Tuning a nanobody against ribosomal protein uL18

The target is bacterial uL18, a protein of the large ribosomal subunit. The site is a mostly helical surface where hydrophobic side chains lie among lysines and glutamates.

Target sequence: MSRKIRRKKKVIGTAERPRLVVYRSNKYLHAQLVDDTQPKVLMGMFDKSKVAVEAVKEGKTKVERSKILGKVFAEQAKKLNISKIVFDRNGYHYHGRVKAFADGAREGGLDF

Starting nanobody: EVQLVESGGGLVQAGGSLRLSCAASGRTSRIFENGWFRQAPGKERTFVARIGTVFGSTYYADSVKGRFTISRDNAKNTVYLQMNSLKPEDTAIYYCAALTFLSTGRRYDYWGQGTQVTVSS

This is the structural model for those sequences.
């Protein structure tokens, strides 16, 4: 279990550049796109989401599965006409599963 | 372990239409994205269109927008390229390609043998 190591900086999402925020559990990574100005959650996804679960099975490790989730997340975001985002690591260190998810999201076409 | 086979090429007059197919076999569950590329004689291979396997998101080269449509039949593991308003400049060998969920970047790992499209004026 990784603890948040400092007070959360304000990362602000808008309709044009939503906040991509991650939440990490022992088994899974959860992510949301948030428009903080409404406020509104535009979409969310995790390893067991219906649209992602079969693709995620192609990963052998948690890191690989997080990268695949990032690619699937990016595809869904682009289907909603969202390509520009601001990444919110939610106090987690930028490595391991969080970094893999971000890498996947970039390779899937999200701009950040 | 993914095999791609193109079909549907041929000779067609300018202004005509042609539909290409790309049948995938093997470990097709690995495929994240399919693409079509083309190579004119003496030229480098260039991007034409791509389609994602999860949501069907599409992207096209500027030179073919509005004329070409990529689509995918998930049940048949087959990708199509509908080519309308064909021009002599569209003459090329057309290649189907695939990249997997674990591929790095947009480097396509699997390629078909190609199918010839010839557009006469």
């Amino acid at each position: 279990m990784s603890r948040k190591i400092r007070r959360k900086k304000k990362v602000i999402g808008t309709a044009e550049r939503p906040r991509l925020v991650v939440y990490r559990s022992n088994k899974y990574l959860h992510a949301q796109l948030v428009d903080d100005t409404q406020p509104k959650v535009l979409m969310g996804m995790f390893d067991k989401s219906k649209v992602a679960v079969e693709a995620v099975k192609e990963g052998k490790t948690k890191v690989e599965r997080s990268k695949i989730l990032g690619k699937v997340f990016a595809e869904q975001a682009k289907k909603l006409n969202i390509s520009k985002i601001v990444f919110d690591r939610n106090g987690y260190h930028y490595h391991g599963r969080v970094k893999a998810f971000a890498d996947g999201a970039r390779e899937g076409g999200l701009d950040f | 372990e993914v095999q791609l086979v193109e079909s549907g090429g041929g000779l067609v007059q300018a202004g005509g239409s042609l539909r290409l197919s790309c049948a995938a076999s093997g470990r097709t569950s690995r495929i994240f994205e399919n693409g079509w590329f083309r190579q004119a004689p003496g030229k480098e291979r260039t991007f034409v269109a791509r389609i994602g396997t999860v949501f069907g998101s599409t992207y096209y080269a500027d030179s073919v927008k509005g004329r070409f449509t990529i689509s995918r039949d998930n049940a048949k593991n087959t990708v199509y390229l509908q080519m309308n308003s064909l021009k002599p400049e569209d003459t090329a060998i057309y290649y189907c390609a695939a990249l997997t969920f674990l591929s790095t970047g947009r480097r396509y790992d699997y390629w078909g043998q190609g199918t010839q499209v010839t557009v006469s004026s």

The structures here are computed, and each verdict on binding comes from scoring their interfaces, not from measurement. Numbering is sequential along each chain, with no antibody scheme. Mutations are always in the binder, whose binding loops are CDR1, CDR2 and CDR3. Each mutant is compared with the baseline, the best design so far.

In CDR2, Phe55 rests against target Val51, Val72, Glu75, Gln76 and Lys79, while Tyr59 hydrogen-bonds to target Lys78. Does changing phenylalanine 55 to tryptophan and tyrosine 59 to lysine improve complementarity?

Prediction: No, binding is about unchanged, and the baseline stays. Trp55 keeps only target Lys79, and Lys59 has no steady partner. The contacts do not explain why these losses cost so little.

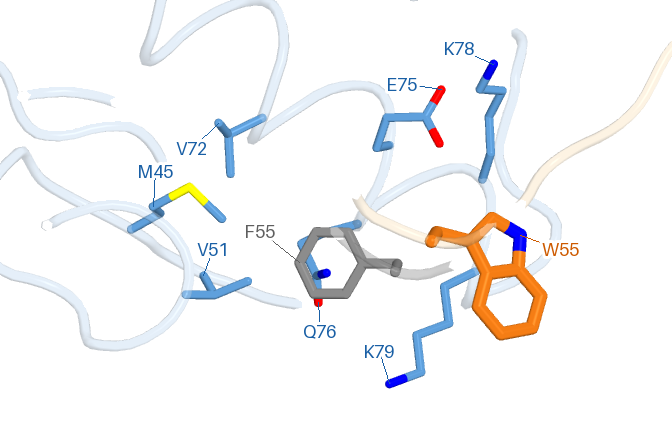
Phenylalanine 55 to tryptophan near target Val72, Glu75 and Lys79, with the old side chain gray, the new orange and target residues blue. Each close-up shows one of several predicted models, with close polar atoms joined by dashes; only those that persist from model to model count as bonds in the text.

Phe32 in CDR1 lies against target Lys71 and Glu75, and Gly105 in CDR3 grazes target Glu107. How do phenylalanine 32 to proline and glycine 105 to serine change binding?

Prediction: They erode it severely, leaving no reliable pose. Losing the ring or restricting either loop's backbone could be responsible.

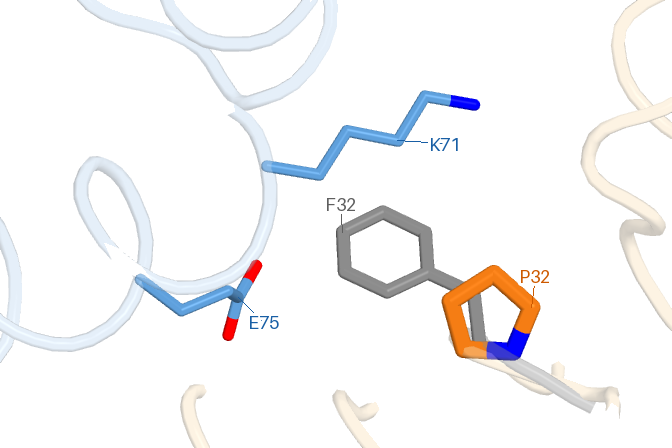
Phenylalanine 32 to proline, overlaid on the earlier pose beside target Lys71 and Glu75.

Thr53 and Gly56 in CDR2 make no steady target contact. Are threonine 53 to serine and glycine 56 to phenylalanine deleterious?

Prediction: No, the pair is advantageous, and both enter the baseline. Ser53 brushes target Glu75, which gains backbone hydrogen bonds with binder Val54, Phe55 and Phe56. The loop may settle more snugly, though neither mutation can be credited alone.

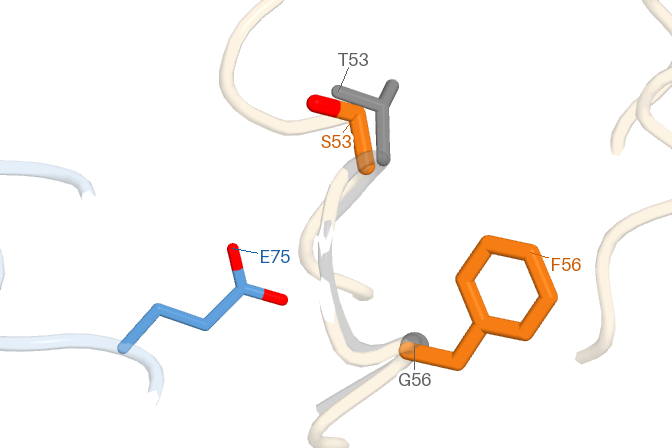
Glycine 56 to phenylalanine and threonine 53 to serine beside target Glu75.

Binder Phe32 now touches target Lys71 and Gly108, and Leu102 in CDR3 covers target Glu64 and Ile68. Are phenylalanine 32 to leucine and leucine 102 to glycine likely to make the binder stickier?

Prediction: No, likely far less sticky. No dependable pose emerges, plausibly because both mutations remove hydrophobic surface.

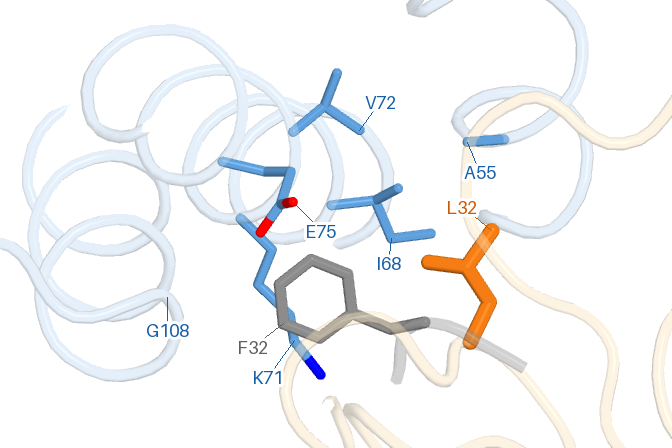
Phenylalanine 32 to leucine near target Lys71, Glu75 and Gly108.

Binder Val54 meets target Val72 and Glu75, while Ser103 in CDR3 makes backbone hydrogen bonds with target Lys67 and Lys71. Does binding rise after valine 54 to lysine and serine 103 to tryptophan?

Prediction: No, it falls sharply. The binder sits differently, with Lys54 against target Tyr92 and Trp103 lacking steady contact. The larger side chains may not fit the original arrangement.

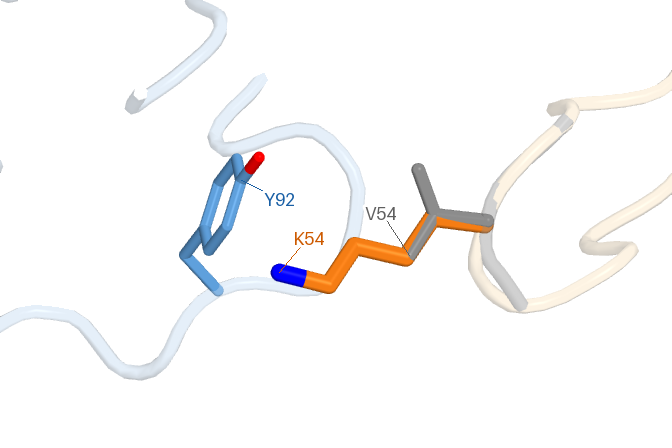
Valine 54 to lysine near target Tyr92, with the old binder overlaid on the new pose.

Beside Ser103 and its bonds to those lysines, binder Thr104 skims target Lys67 and Glu107. Do serine 103 to aspartate and threonine 104 to valine improve complementarity?

Prediction: No, binding worsens greatly. In a changed pose, Asp103 has no stable partner and Val104 meets target Glu54 and Ala55. Nearby lysines apparently do not guarantee that an acid fits.

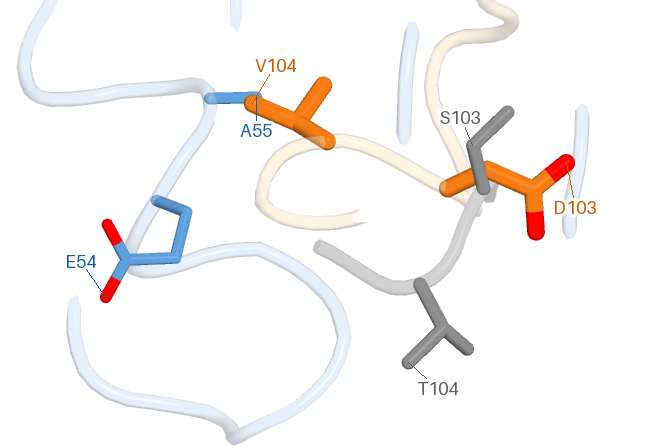
Serine 103 to aspartate and threonine 104 to valine near target Glu54 and Ala55, with the old binder overlaid on the new pose.

Ser57 in CDR2 has a backbone hydrogen bond with target Glu75 and touches target Lys79. How does serine 57 to aspartate change binding?

Prediction: It erodes binding severely. Asp57 brings negative charge close to target Glu75, which loses its backbone bonds with binder Val54 and Phe56. Repulsion probably dislodges the loop.

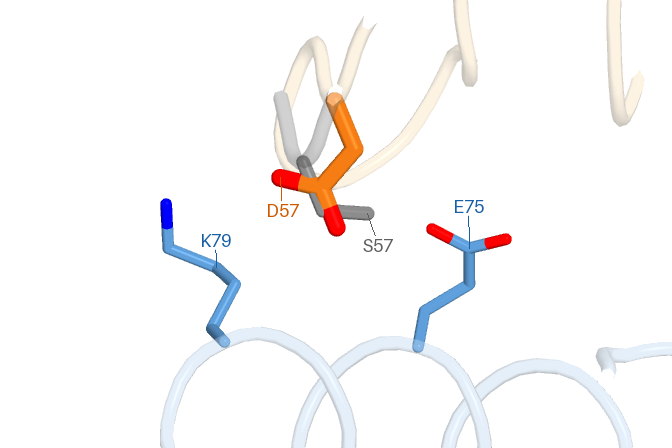
Serine 57 to aspartate beside target Glu75 and Lys79.

Binder Gly105 makes a backbone hydrogen bond with target Glu107. Is glycine 105 to leucine deleterious?

Prediction: Yes, strongly, and the binder cannot be placed reliably. This position may need glycine's small size or flexibility, which would also fit the earlier serine mutant.

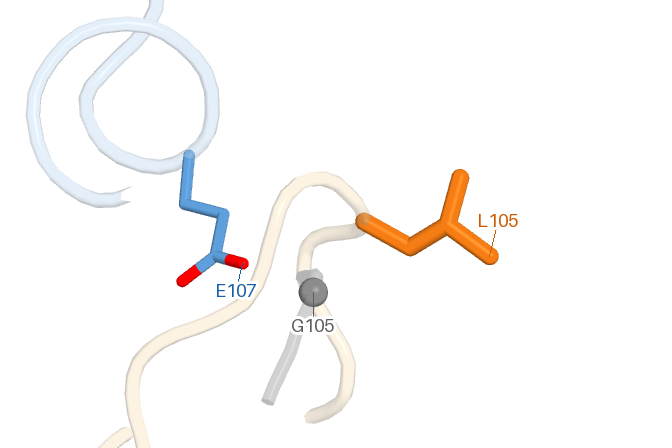
Glycine 105 to leucine, overlaid on the earlier pose beside target Glu107.

In CDR3, Phe101 nestles against target Ala55, Ile68 and Val72, and Leu102 against target Glu64 and Ile68. Are phenylalanine 101 to arginine and leucine 102 to arginine likely to make the binder stickier?

Prediction: No, likely much less sticky, with no convincing pose. Burying two charges against a largely hydrophobic patch is probably costly.

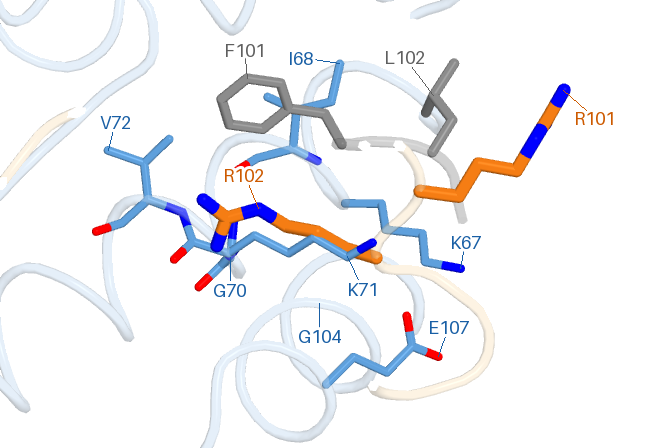
Phenylalanine 101 and leucine 102 to arginine, overlaid on the earlier pose near target Ile68, Lys71 and Val72.

Binder Phe55 now reaches target Met45 as well as its original partners. Does binding rise after phenylalanine 55 to isoleucine?

Prediction: No, it falls. Ile55 keeps target Glu75, Gln76 and Lys79 but loses Met45, Val51 and Val72, and neighboring backbone bonds to Glu75 disappear. An aromatic ring may suit this position, although lost packing alone cannot be the reason, since the tryptophan mutant also sheds contacts.

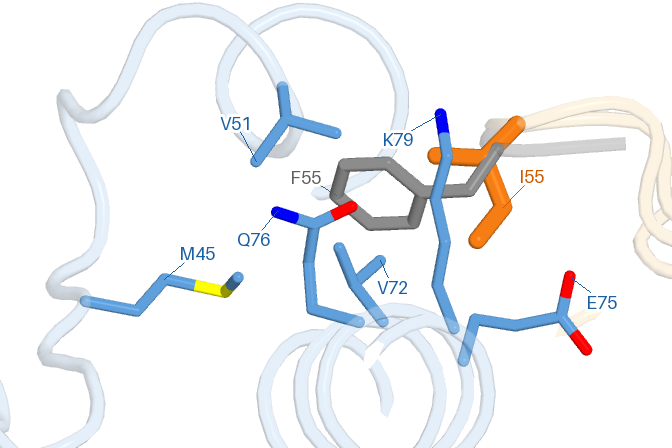
Phenylalanine 55 to isoleucine among target Met45, Val51, Val72 and Gln76.

Leu99 in CDR3 has no lasting target contact. Does leucine 99 to arginine improve complementarity?

Prediction: Yes, binding improves greatly, and Arg99 joins the baseline. It hydrogen-bonds to the backbone of target Glu107, a role binder Arg106 gives up, and binder Ser103 gains a bond to target Lys71. These gains seem to outweigh the arginine's closeness to that positively charged lysine.

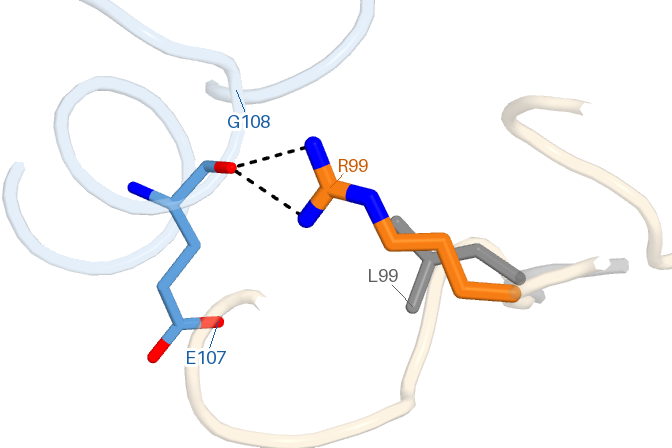
Leucine 99 to arginine beside target Glu107 and Gly108.

Ser29 in CDR1 hydrogen-bonds to target Glu58, and Gly52 in CDR2 just reaches target Glu75. How do serine 29 to proline and glycine 52 to serine change binding?

Prediction: They erode it. Pro29 only grazes target Glu58. Ser52 bonds to target Glu75, but binder Val54 loses its backbone bond there and its contact with target Val72. The new bond may not repay those losses.

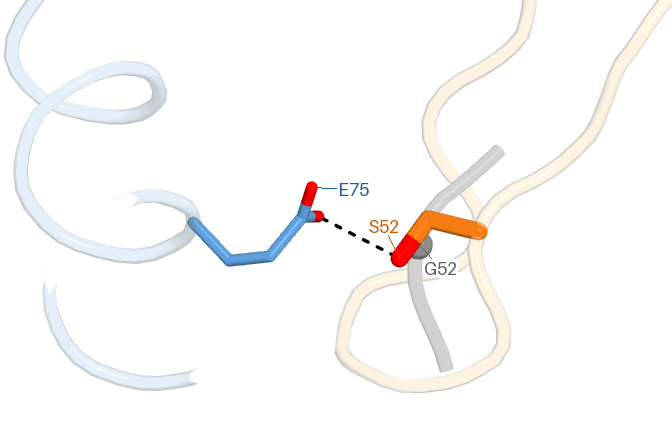
Glycine 52 to serine beside target Glu75.

Binder Ser57 bonds to target Glu75 and leans on target Lys79, while binder Thr104 lightly touches target Lys67 and Glu107. Are serine 57 to lysine and threonine 104 to tyrosine deleterious?

Prediction: Yes, highly deleterious. Lys57 merely brushes target Glu75, Lys78 and Asn81, and Tyr104 adds no partners. Lost bonds from binder Phe56 and position 57 to target Glu75 may contribute.

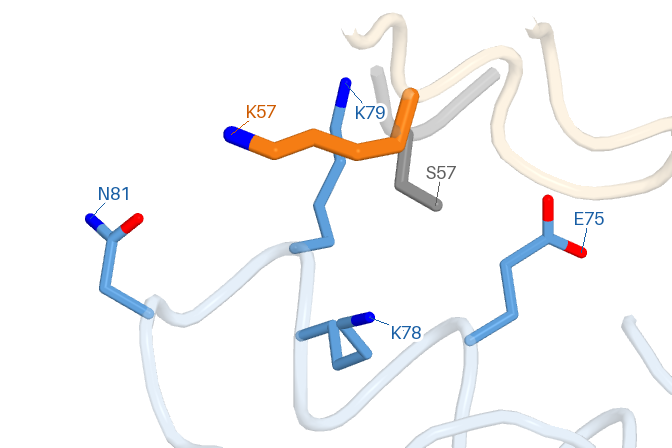
Serine 57 to lysine near target Glu75, Lys78, Lys79 and Asn81.

Binder Arg99 sits near target Lys71 and bonds to the backbone of target Glu107. Is arginine 99 to tyrosine likely to make the binder stickier?

Prediction: No, likely far less sticky. Tyr99 keeps that bond, but binder Ser103 loses one to target Lys71. Arginine's benefit therefore seems to go beyond a hydrogen bond, perhaps involving its charge or shape.

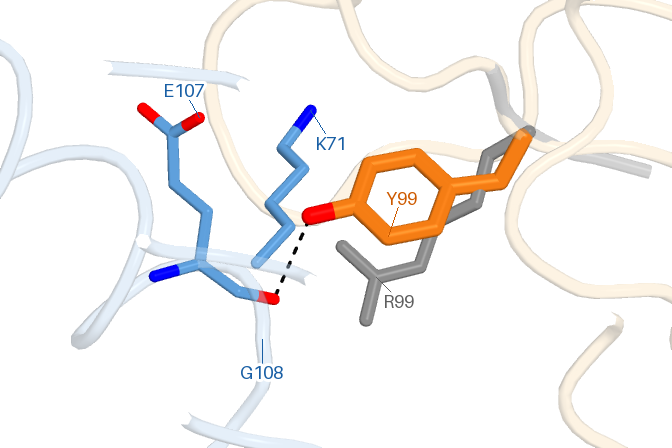
Arginine 99 to tyrosine near target Lys71, Glu107 and Gly108.

Binder Ser57 still engages target Glu75 and Lys79, and Arg106 in CDR3 rests on target Glu107. Does binding rise after serine 57 to lysine and arginine 106 to lysine?

Prediction: No, it stays about flat, and the baseline stands. Here Lys57 keeps the backbone bond with target Glu75 and lies along target Lys78 and Lys79, while Lys106 retains arginine's contact. Lys57 thus seems tolerable, suggesting that the earlier loss involves Tyr104.

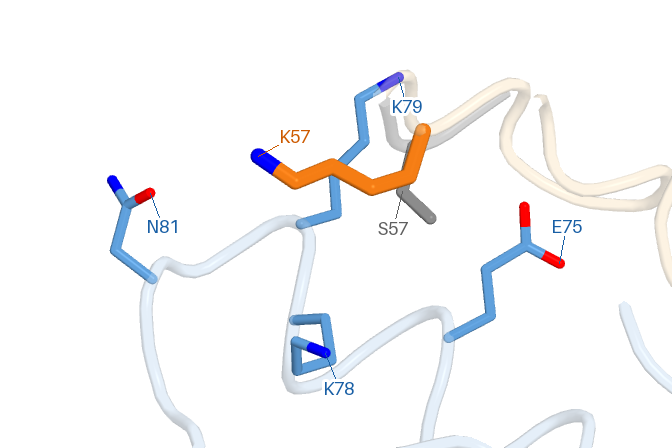
Serine 57 to lysine among target Glu75, Lys78, Lys79 and Asn81.

Binder Phe101 covers target Ala55, Ile68 and Val72, and binder Ser103 bonds with target Lys67 and Lys71. Do phenylalanine 101 to glutamine and serine 103 to glutamate improve complementarity?

Prediction: No, binding worsens drastically, with no trustworthy pose. Lost hydrophobic packing, crowding at position 103, or both may be responsible.

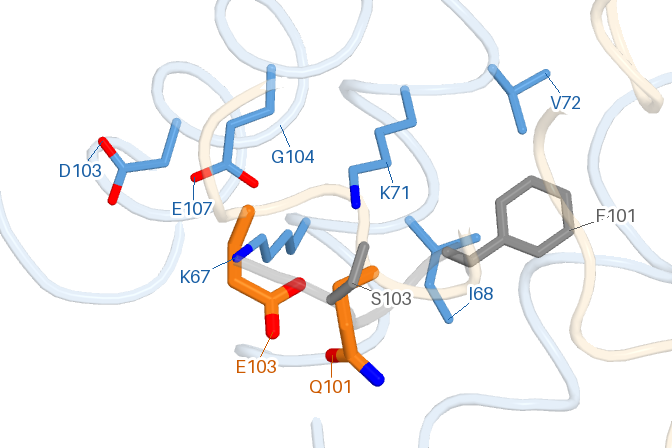
Phenylalanine 101 to glutamine and serine 103 to glutamate, overlaid on the earlier pose near target Lys67, Ile68 and Lys71.

Binder Val54 touches target Val72 and has a backbone bond with target Glu75. How does valine 54 to glutamine change binding?

Prediction: It leaves binding about as is, so the baseline keeps valine. Gln54 preserves both contacts, suggesting some freedom in this side chain.

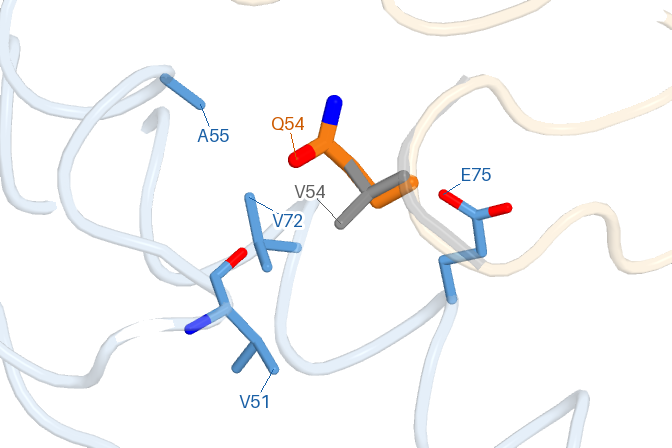
Valine 54 to glutamine near target Val51, Ala55, Val72 and Glu75.

The best design carries threonine 53 to serine, glycine 56 to phenylalanine and leucine 99 to arginine. It is predicted to bind far better than the start, with a confidently modelled interface.

Final sequence: EVQLVESGGGLVQAGGSLRLSCAASGRTSRIFENGWFRQAPGKERTFVARIGSVFFSTYYADSVKGRFTISRDNAKNTVYLQMNSLKPEDTAIYYCAARTFLSTGRRYDYWGQGTQVTVSS

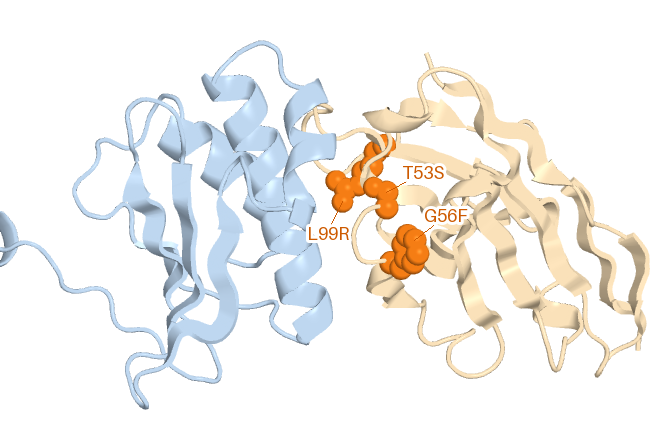
The final complex, with the target pale blue, the binder pale orange and the mutated side chains as orange spheres.

The predictions favor a binder that grips this site mainly with two loops. In CDR2, they favor backbone bonds from positions 54 to 57 to target Glu75, Ser53 paired with Phe56, and an aromatic residue at 55. In CDR3, they favor arginine at 99 reaching target Glu107 and glycine at 105. Paired mutations also suggest keeping hydrophobic Phe101 and Leu102 over target Ile68, and both small Ser103 and CDR1's Phe32 beside target Lys71. The predictions argue against aspartate at 57, polar or charged replacements at 101 and 102, and added bulk from 103 to 105.